Researcher: The target is a helix-turn-helix type 11 domain-containing protein from an uncultured archaeon: MRRSSLDIKKAILTVLKKEGEVSLRELDIKVNTNYKTIREQVKELEFFKQVEIIKHEKSEKTGRPFTSVKLTE

The starting nanobody, numbered sequentially, is: EVQLVESGGGVVQPGGSLRLSCAASGSISSNYLMAWYRQAPGKQRELVALIDSNGRTKSADSVKGRFTISRVNAKDTVYLQMNSLRPEDTALYYCYMLQITKLSLSEYWGQGTLVTVSS

This is the structural model for those sequences.
């Protein structure tokens, strides 16, 4: 049975509750979907004010920009 | 605990309109998503529309322009206004709530209300 978009939203929220702020790449891996889907679902959750999207200009590890997500306070 | 009670299902002719209601009662958080799902015979259950506790909405492409989800601010009741109904809309319609708190995610389902679109 294919997961609905709401099932994917629930999985995202579960990961964020457990782990706090998570990179979009890590979130994709942990939710076990694809990058297009994870971006779309995170944007919808932001629309519903459930998450905050945070852009970082420089990673401590790679020096490259990345995006992370956390639950809205 | 939360209870969801659907109403408003029935038989209607093609092109007609129907409004479904879902009343939520019990220990309802200030932060939730509510949804309508539907399941036609022999098909998988599908998400029809979403609404949050502040009234923000999204609808599935299959019903966009014909179905509108809404809520009444003073009560935790959501509606599905279904216009331009087609035989393909015949299904058991379920109300769903995802309650979101700091500590937990909780799911609740209603019993379903049957919508039949036929002459």
């Amino acid at each position: 049975m294919r997961r609905s978009s709401l099932d994917i939203k629930k999985a995202i929220l579960t990961v964020l509750k457990k782990e706090g702020e998570v990179s979009l790449r890590e979130l994709d891996i942990k939710v076990n979907t694809n990058y297009k889907t994870i971006r779309e679902q995170v944007k919808e959750l932001e629309f519903f004010k459930q998450v905050e999207i945070i852009k970082h200009e420089k990673s401590e590890k790679t020096g490259r920009p990345f995006t992370s997500v956390k639950l809205t306070e | 605990e939360v209870q969801l009670v659907e109403s408003g299902g029935g038989v209607v002719q093609p092109g007609g309109s129907l409004r479904l209601s879902c009343a939520a009662s019990g220990s309802i958080s200030s932060n939730y998503l509510m949804a309508w799902y539907r399941q036609a015979p022999g098909k998988q259950r599908e998400l029809v529309a979403l609404i949050d506790s502040n009234g923000r909405t999204k609808s599935a492409d299959s019903v966009k322009g014909r179905f509108t989800i809404s809520r009444v601010n003073a009560k935790d009741t959501v509606y599905l206004q279904m216009n331009s109904l087609r035989p393909e809309d015949t299904a058991l319609y379920y109300c769903y709530m995802l309650q979101i708190t700091k500590l937990s995610l909780s799911e609740y389902w209603g019993q379903g209300t049957l919508v039949t679109v036929s002459s």

Modeller: All structures and binding effects here are computed, not measured.

Researcher: The binder's Leu103, in CDR3, only grazes target Lys17. Is Leu103Phe bad news for binding?

Modeller: No, predicted binding is about the same. Phenylalanine also just brushes Lys17, so the ring apparently adds little. The starting design remains the current lead.

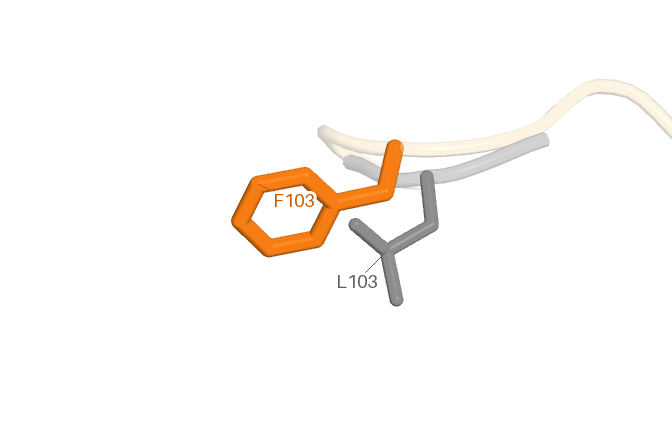
Leu103Phe, with the old side chain gray and the new one orange; target residues, blue in close-ups, are too distant to appear here. Only one of the repeated predictions is pictured each time, with dashes for its possible hydrogen bonds; some don't hold up in repeat predictions, and the text doesn't count them.

Researcher: In CDR2, Asp52 contacts target Phe48, while Arg56 lies against Phe47, Phe48 and Lys49 and hydrogen-bonds to Phe47's backbone. CDR3's Thr101 makes a backbone hydrogen bond to target Lys17. What is the impact of Asp52Leu, Arg56His and Thr101Asn?

Modeller: Predicted binding strength falls sharply, and no reliable complex emerges. Histidine may lack arginine's reach, but the three effects cannot be separated.

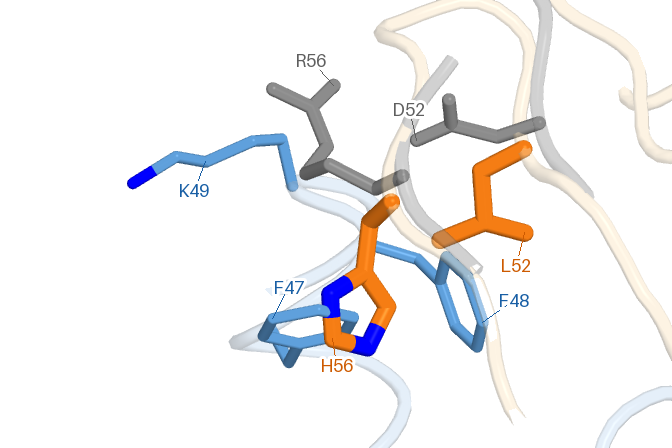
Arg56His and Asp52Leu, overlaid on the earlier pose, with target Phe47, Phe48 and Lys49.

Researcher: CDR2's Leu50 touches target Leu6 and Phe48, its neighbour Asp52 touches Phe48, and CDR3's Tyr96 touches Leu6. Would Leu50Phe, Asp52Ala and Tyr96Arg make the binder better?

Modeller: Probably not; it looks far worse, with no dependable placement. Extra bulk or charge near this hydrophobic patch could be responsible.

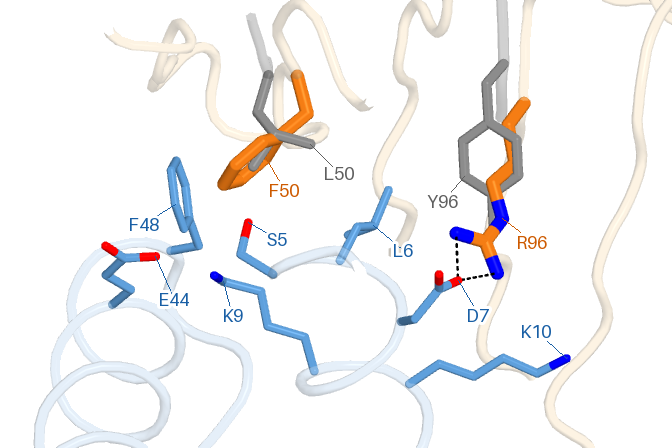
Leu50Phe and Tyr96Arg among target residues including Leu6, Lys10 and Phe48.

Researcher: Ala35 in CDR1 hardly reaches target Leu6. Does Ala35Leu hurt?

Modeller: Yes, predicted binding suffers badly, and the binding geometry becomes uncertain. There may be no room for anything as large as leucine.

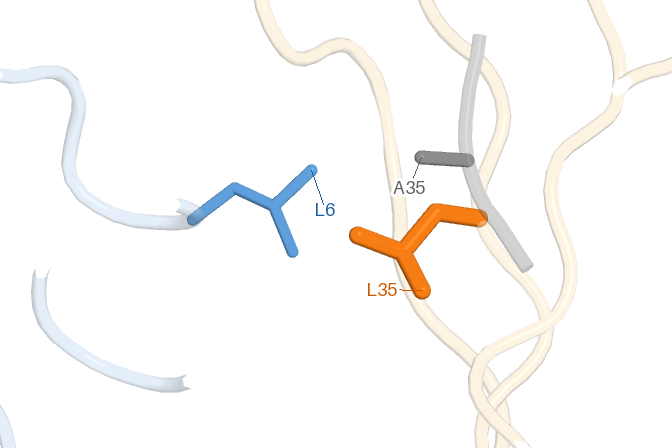
Ala35Leu beside target Leu6.

Researcher: Lys102 in CDR3 skims target Lys17. How does Lys102Gln affect binding strength?

Modeller: Computed strength drops steeply, with no trustworthy pose. The replacement removes a positive charge, but so slight a contact doesn't explain the loss.

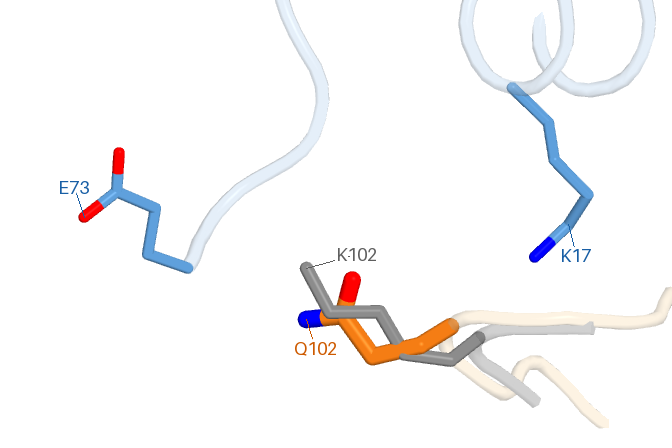
Lys102Gln with target Lys17 and Glu73.

Researcher: CDR1's Leu33 rests on target Phe48. In CDR3, Tyr96 meets target Leu6, and Leu105 meets target Lys10, Leu13 and Lys17. Would Leu33Phe, Tyr96Val and Leu105Ile improve the binder?

Modeller: Probably, yes. Predicted binding improves, and this variant becomes the current lead. Phe33 reaches target Leu6, Leu45, Phe48 and Gln50, Ile105 trades target Lys10 for Thr14, and Val96 makes no lasting contact.

Elsewhere, binder Tyr37 and Leu50 gain packing against target Ser4 and Lys9 respectively, while binder Lys58, Ile100 and Glu107 lose theirs against Phe47, Gln50 and Lys10. The new ring plausibly fills the hydrophobic patch better, though no single replacement can take the credit.

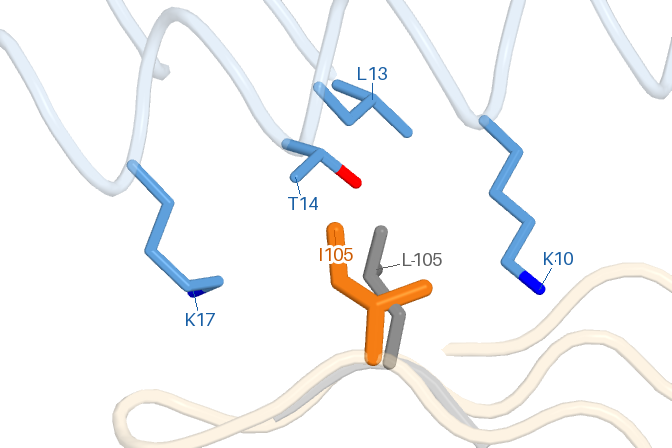
Leu105Ile with target Lys10, Leu13, Thr14 and Lys17.

Researcher: With Phe33 now against target Leu6, Leu45, Phe48 and Gln50, is Phe33Arg bad news?

Modeller: Yes, modelled binding is far weaker than the current lead's, and the binder cannot be placed reliably. Burying a charge among mostly nonpolar side chains is probably costly.

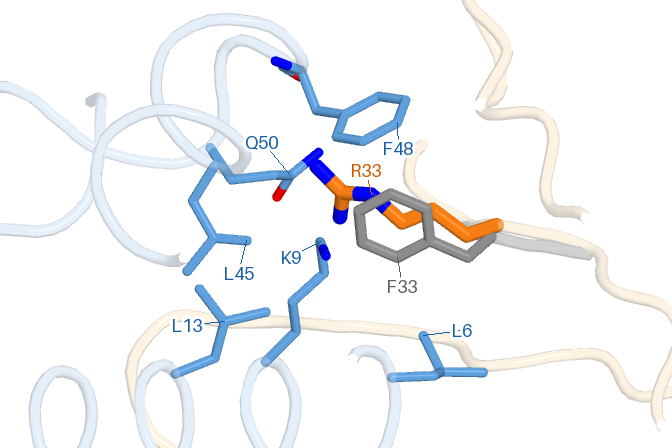
Phe33Arg, overlaid on the earlier pose, near target Leu6, Leu45, Phe48 and Gln50.

Researcher: CDR2's Lys58 forms a salt bridge with target Glu44 and touches Phe48. Binder Leu103 grazes target Lys17, and Ile105 lies along target Leu13, Thr14 and Lys17. What do Lys58Asn, Leu103Ser and Ile105Leu do?

Modeller: Predicted binding strength decreases greatly. Asn58 makes only a hydrogen bond to Glu44, while Ser103 and Leu105 keep their predecessors' contacts. Losing the charge pair and the Phe48 contact is a likely cause, though this variant doesn't isolate it.

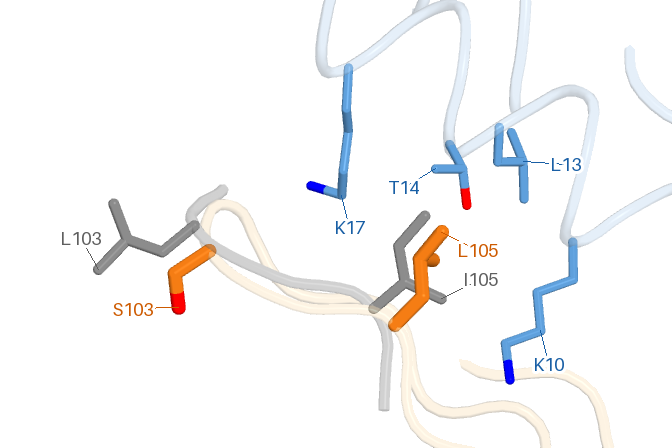
Ile105Leu and Leu103Ser with target Lys10, Leu13, Thr14 and Lys17.

Researcher: CDR1's Asn31 hydrogen-bonds to target Gln50. In CDR3, Leu98 sits against target Leu6 and Lys10, and Ser104 brushes target Lys17. Would Asn31Thr, Leu98Pro and Ser104Ala help?

Modeller: Probably not; the variant looks much worse and has no convincing pose. Proline restricts the backbone and lacks an amide hydrogen, so it might distort CDR3, although the other replacements may contribute.

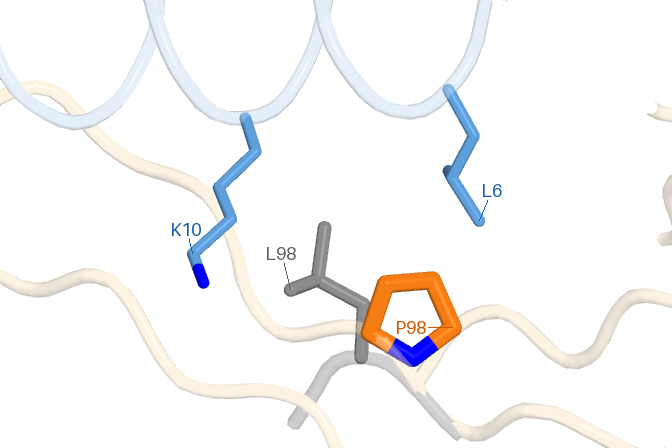
Leu98Pro, overlaid on the earlier pose, with target Leu6 and Lys10.

Researcher: Take that same leucine alone, against target Leu6 and Lys10. Is Leu98Tyr bad for binding?

Modeller: Yes, expected binding suffers heavily, and the new contacts are uncertain. A rigid, polar-tipped ring may not fit where the smaller leucine does.

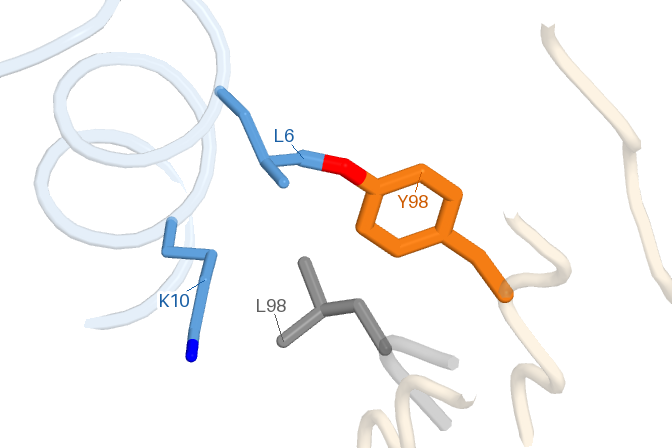
Leu98Tyr beside target Leu6 and Lys10.

Researcher: Binder Asn31 bonds to target Gln50, Asp52 touches target Phe48, and Leu98 touches target Leu6 and Lys10. What is the effect of Asn31Pro, Asp52Leu and Leu98Phe?

Modeller: Computed binding weakens severely, leaving no well-defined complex. Proline cannot make asparagine's side-chain hydrogen bond, and a ring at 98 may again cause crowding. Asp52Leu has now appeared in two poor variants, but never alone.

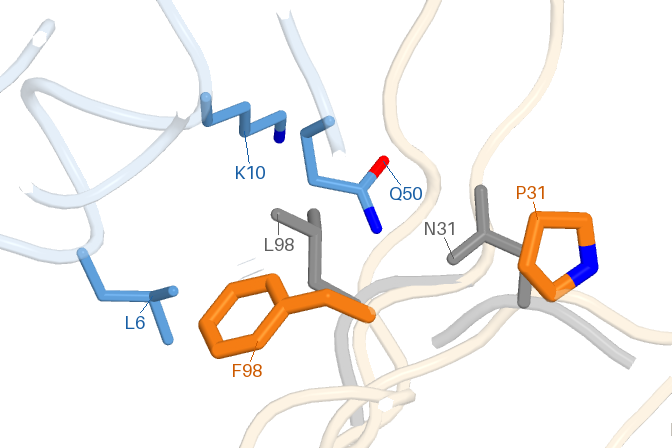
Leu98Phe and Asn31Pro, overlaid on the earlier pose, with target Leu6, Lys10 and Gln50.

Researcher: Back to Phe33, which spans target Leu6, Leu45, Phe48 and Gln50. Would Phe33Asn make a better binder?

Modeller: Probably not; it looks far worse. The binder docks differently, with Asn33 touching only Phe48. A small polar amide seems unable to replace the ring's broad nonpolar surface.

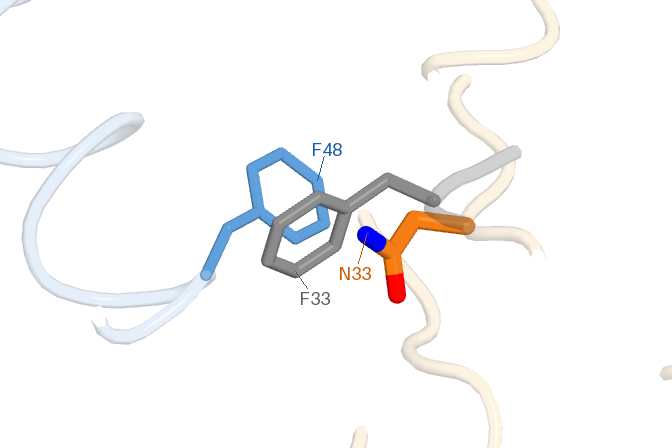
Phe33Asn with target Phe48, the earlier binder superimposed on the variant's pose.

Researcher: The binder's Arg56 stretches across target Phe47, Phe48 and Lys49. Is Arg56Val harmful?

Modeller: Yes, predicted binding suffers greatly. Val56 keeps both phenylalanines but misses Lys49, and binder Leu50 and Ile105 lose target Lys9 and Thr14 respectively. Arginine's length probably matters here, since its long chain can cover a surface that short, branched valine cannot.

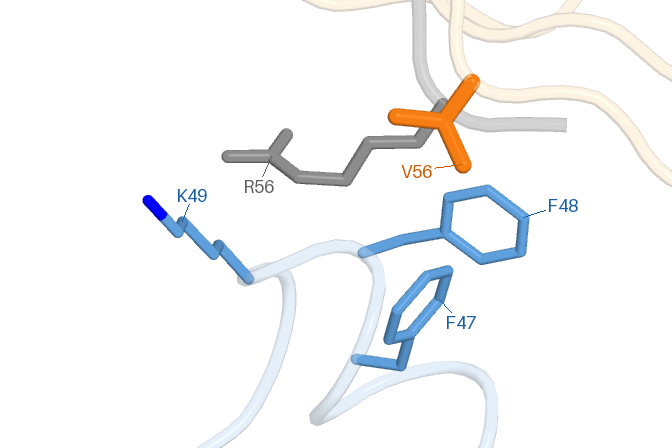
Arg56Val with target Phe47, Phe48 and Lys49.

Researcher: Binder Asn31 bonds to target Gln50, Phe33 covers the patch around target Phe48, and Ser104 skims target Lys17. How do Asn31Leu, Phe33Asp and Ser104Asn change binding?

Modeller: Modelled strength falls a long way, and the pose shifts. Leu31 and Asn104 have no stable contacts, and Asp33 touches only Phe48. That resembles Phe33Asn, suggesting that losing the ring could account for much of the damage.

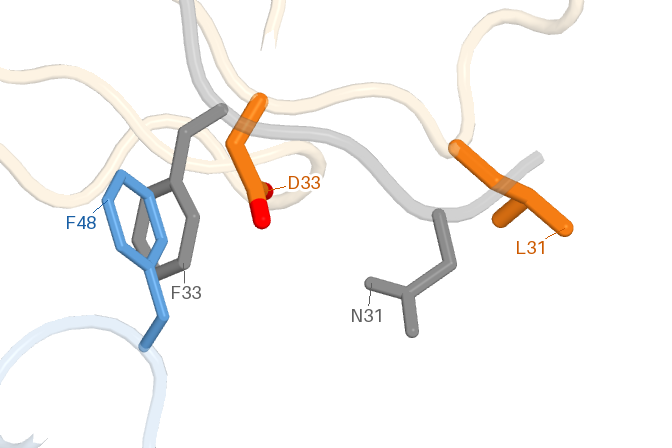
Phe33Asp and Asn31Leu with target Phe48, the earlier binder superimposed on the variant's pose.

Researcher: Val96 in CDR3 has no consistent contact with the target. Would Val96Tyr, restoring the starting residue, improve the binder?

Modeller: Probably, yes, and by a large predicted margin, so this becomes the current lead. Tyr96 regains target Leu6, although binder Tyr37 loses Leu6 and binder Leu50 loses Lys9. Tyrosine seems to span a gap that valine leaves open. The earlier triple replacement therefore probably succeeded despite Tyr96Val.

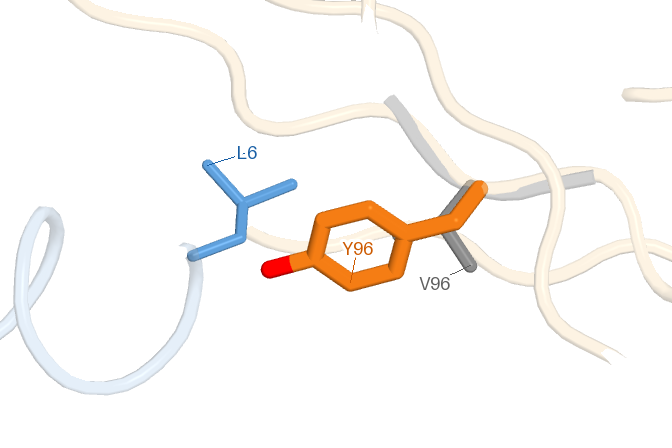
Val96Tyr beside target Leu6.

Researcher: In this lead, Phe33 contacts target Leu6, Phe48 and Gln50. Is Phe33Tyr bad news?

Modeller: Yes, computed binding is much weaker, with no reliable arrangement. Tyrosine adds only a hydroxyl, which suggests the site is too tight or too nonpolar to accept it.

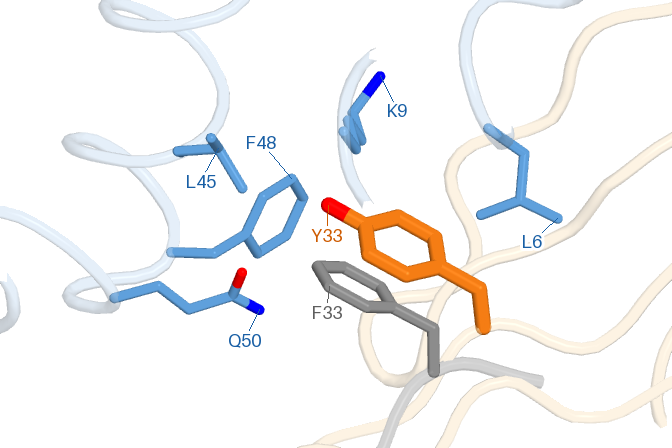
Phe33Tyr with target Leu6, Lys9, Leu45, Phe48 and Gln50.

Researcher: In CDR3, Tyr96 rests on target Leu6, Ile100 rests on target Leu13, and Ser104 grazes target Lys17. What is the impact of Tyr96Lys, Ile100Leu and Ser104Leu?

Modeller: Predicted binding strength drops sharply, and the pose is unresolved. Swapping a ring for a charge beside Leu6 may be to blame, as with Tyr96Arg, but both came with other replacements.

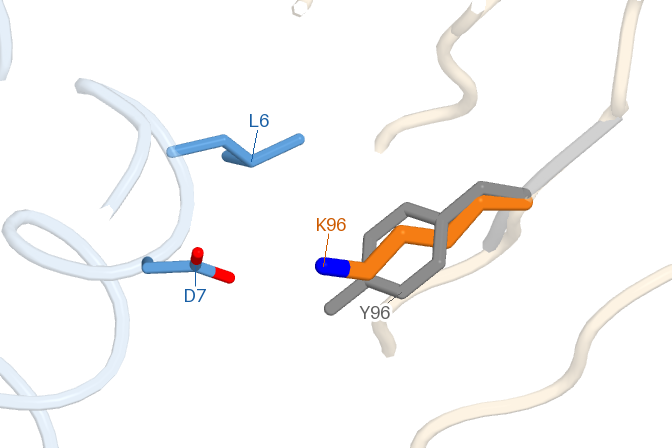
Tyr96Lys, overlaid on the earlier pose, with target Leu6 and Asp7.

Researcher: Which design comes out best overall?

Modeller: The one carrying Leu33Phe and Leu105Ile, with Tyr96 restored. It is predicted to bind far better than the start, through a confidently modelled interface: EVQLVESGGGVVQPGGSLRLSCAASGSISSNYFMAWYRQAPGKQRELVALIDSNGRTKSADSVKGRFTISRVNAKDTVYLQMNSLRPEDTALYYCYMLQITKLSISEYWGQGTLVTVSS

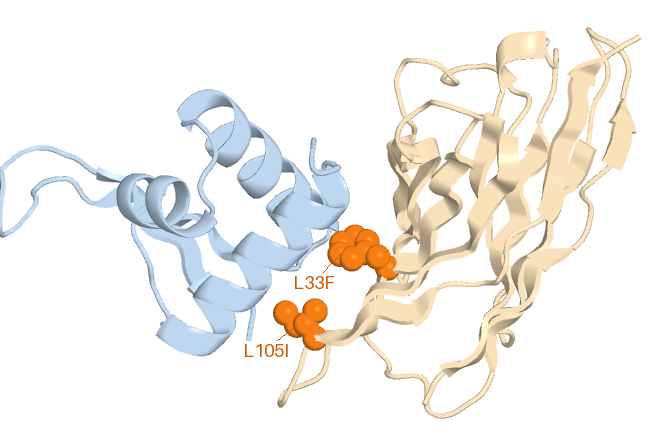
The final complex, with the target pale blue, the binder pale orange and side chains that differ from the start as orange spheres.

Researcher: What does this target want from a binder?

Modeller: The predictions favor close, largely nonpolar packing over target Leu6 and Phe48. Binder Phe33 bridges the two, Tyr96 and framework Leu47 cover Leu6, and Leu50 and Asp52 meet Phe48. In CDR2, they favor long side chains: Arg56 across target Phe47 to Lys49, and probably Lys58 paired with target Glu44.

In CDR3, aliphatic Leu98, Ile100 and Ile105 line the target helix from Lys10 to Lys17. Polar contacts complete the interface: binder Asn31 bonds to target Gln50, Tyr37 to target Ser4, and Thr101 and Lys102 make backbone hydrogen bonds to target Lys17. Binder Glu107 pairs with target Lys10, though it sits near the target's like-charged Asp7.

The predictions argue against polarity or charge at binder position 33, even one hydroxyl, against extra bulk at 35 or 98, and against shortening 56 or 96 to valine. They also favor keeping Lys102, for reasons the contacts leave unclear.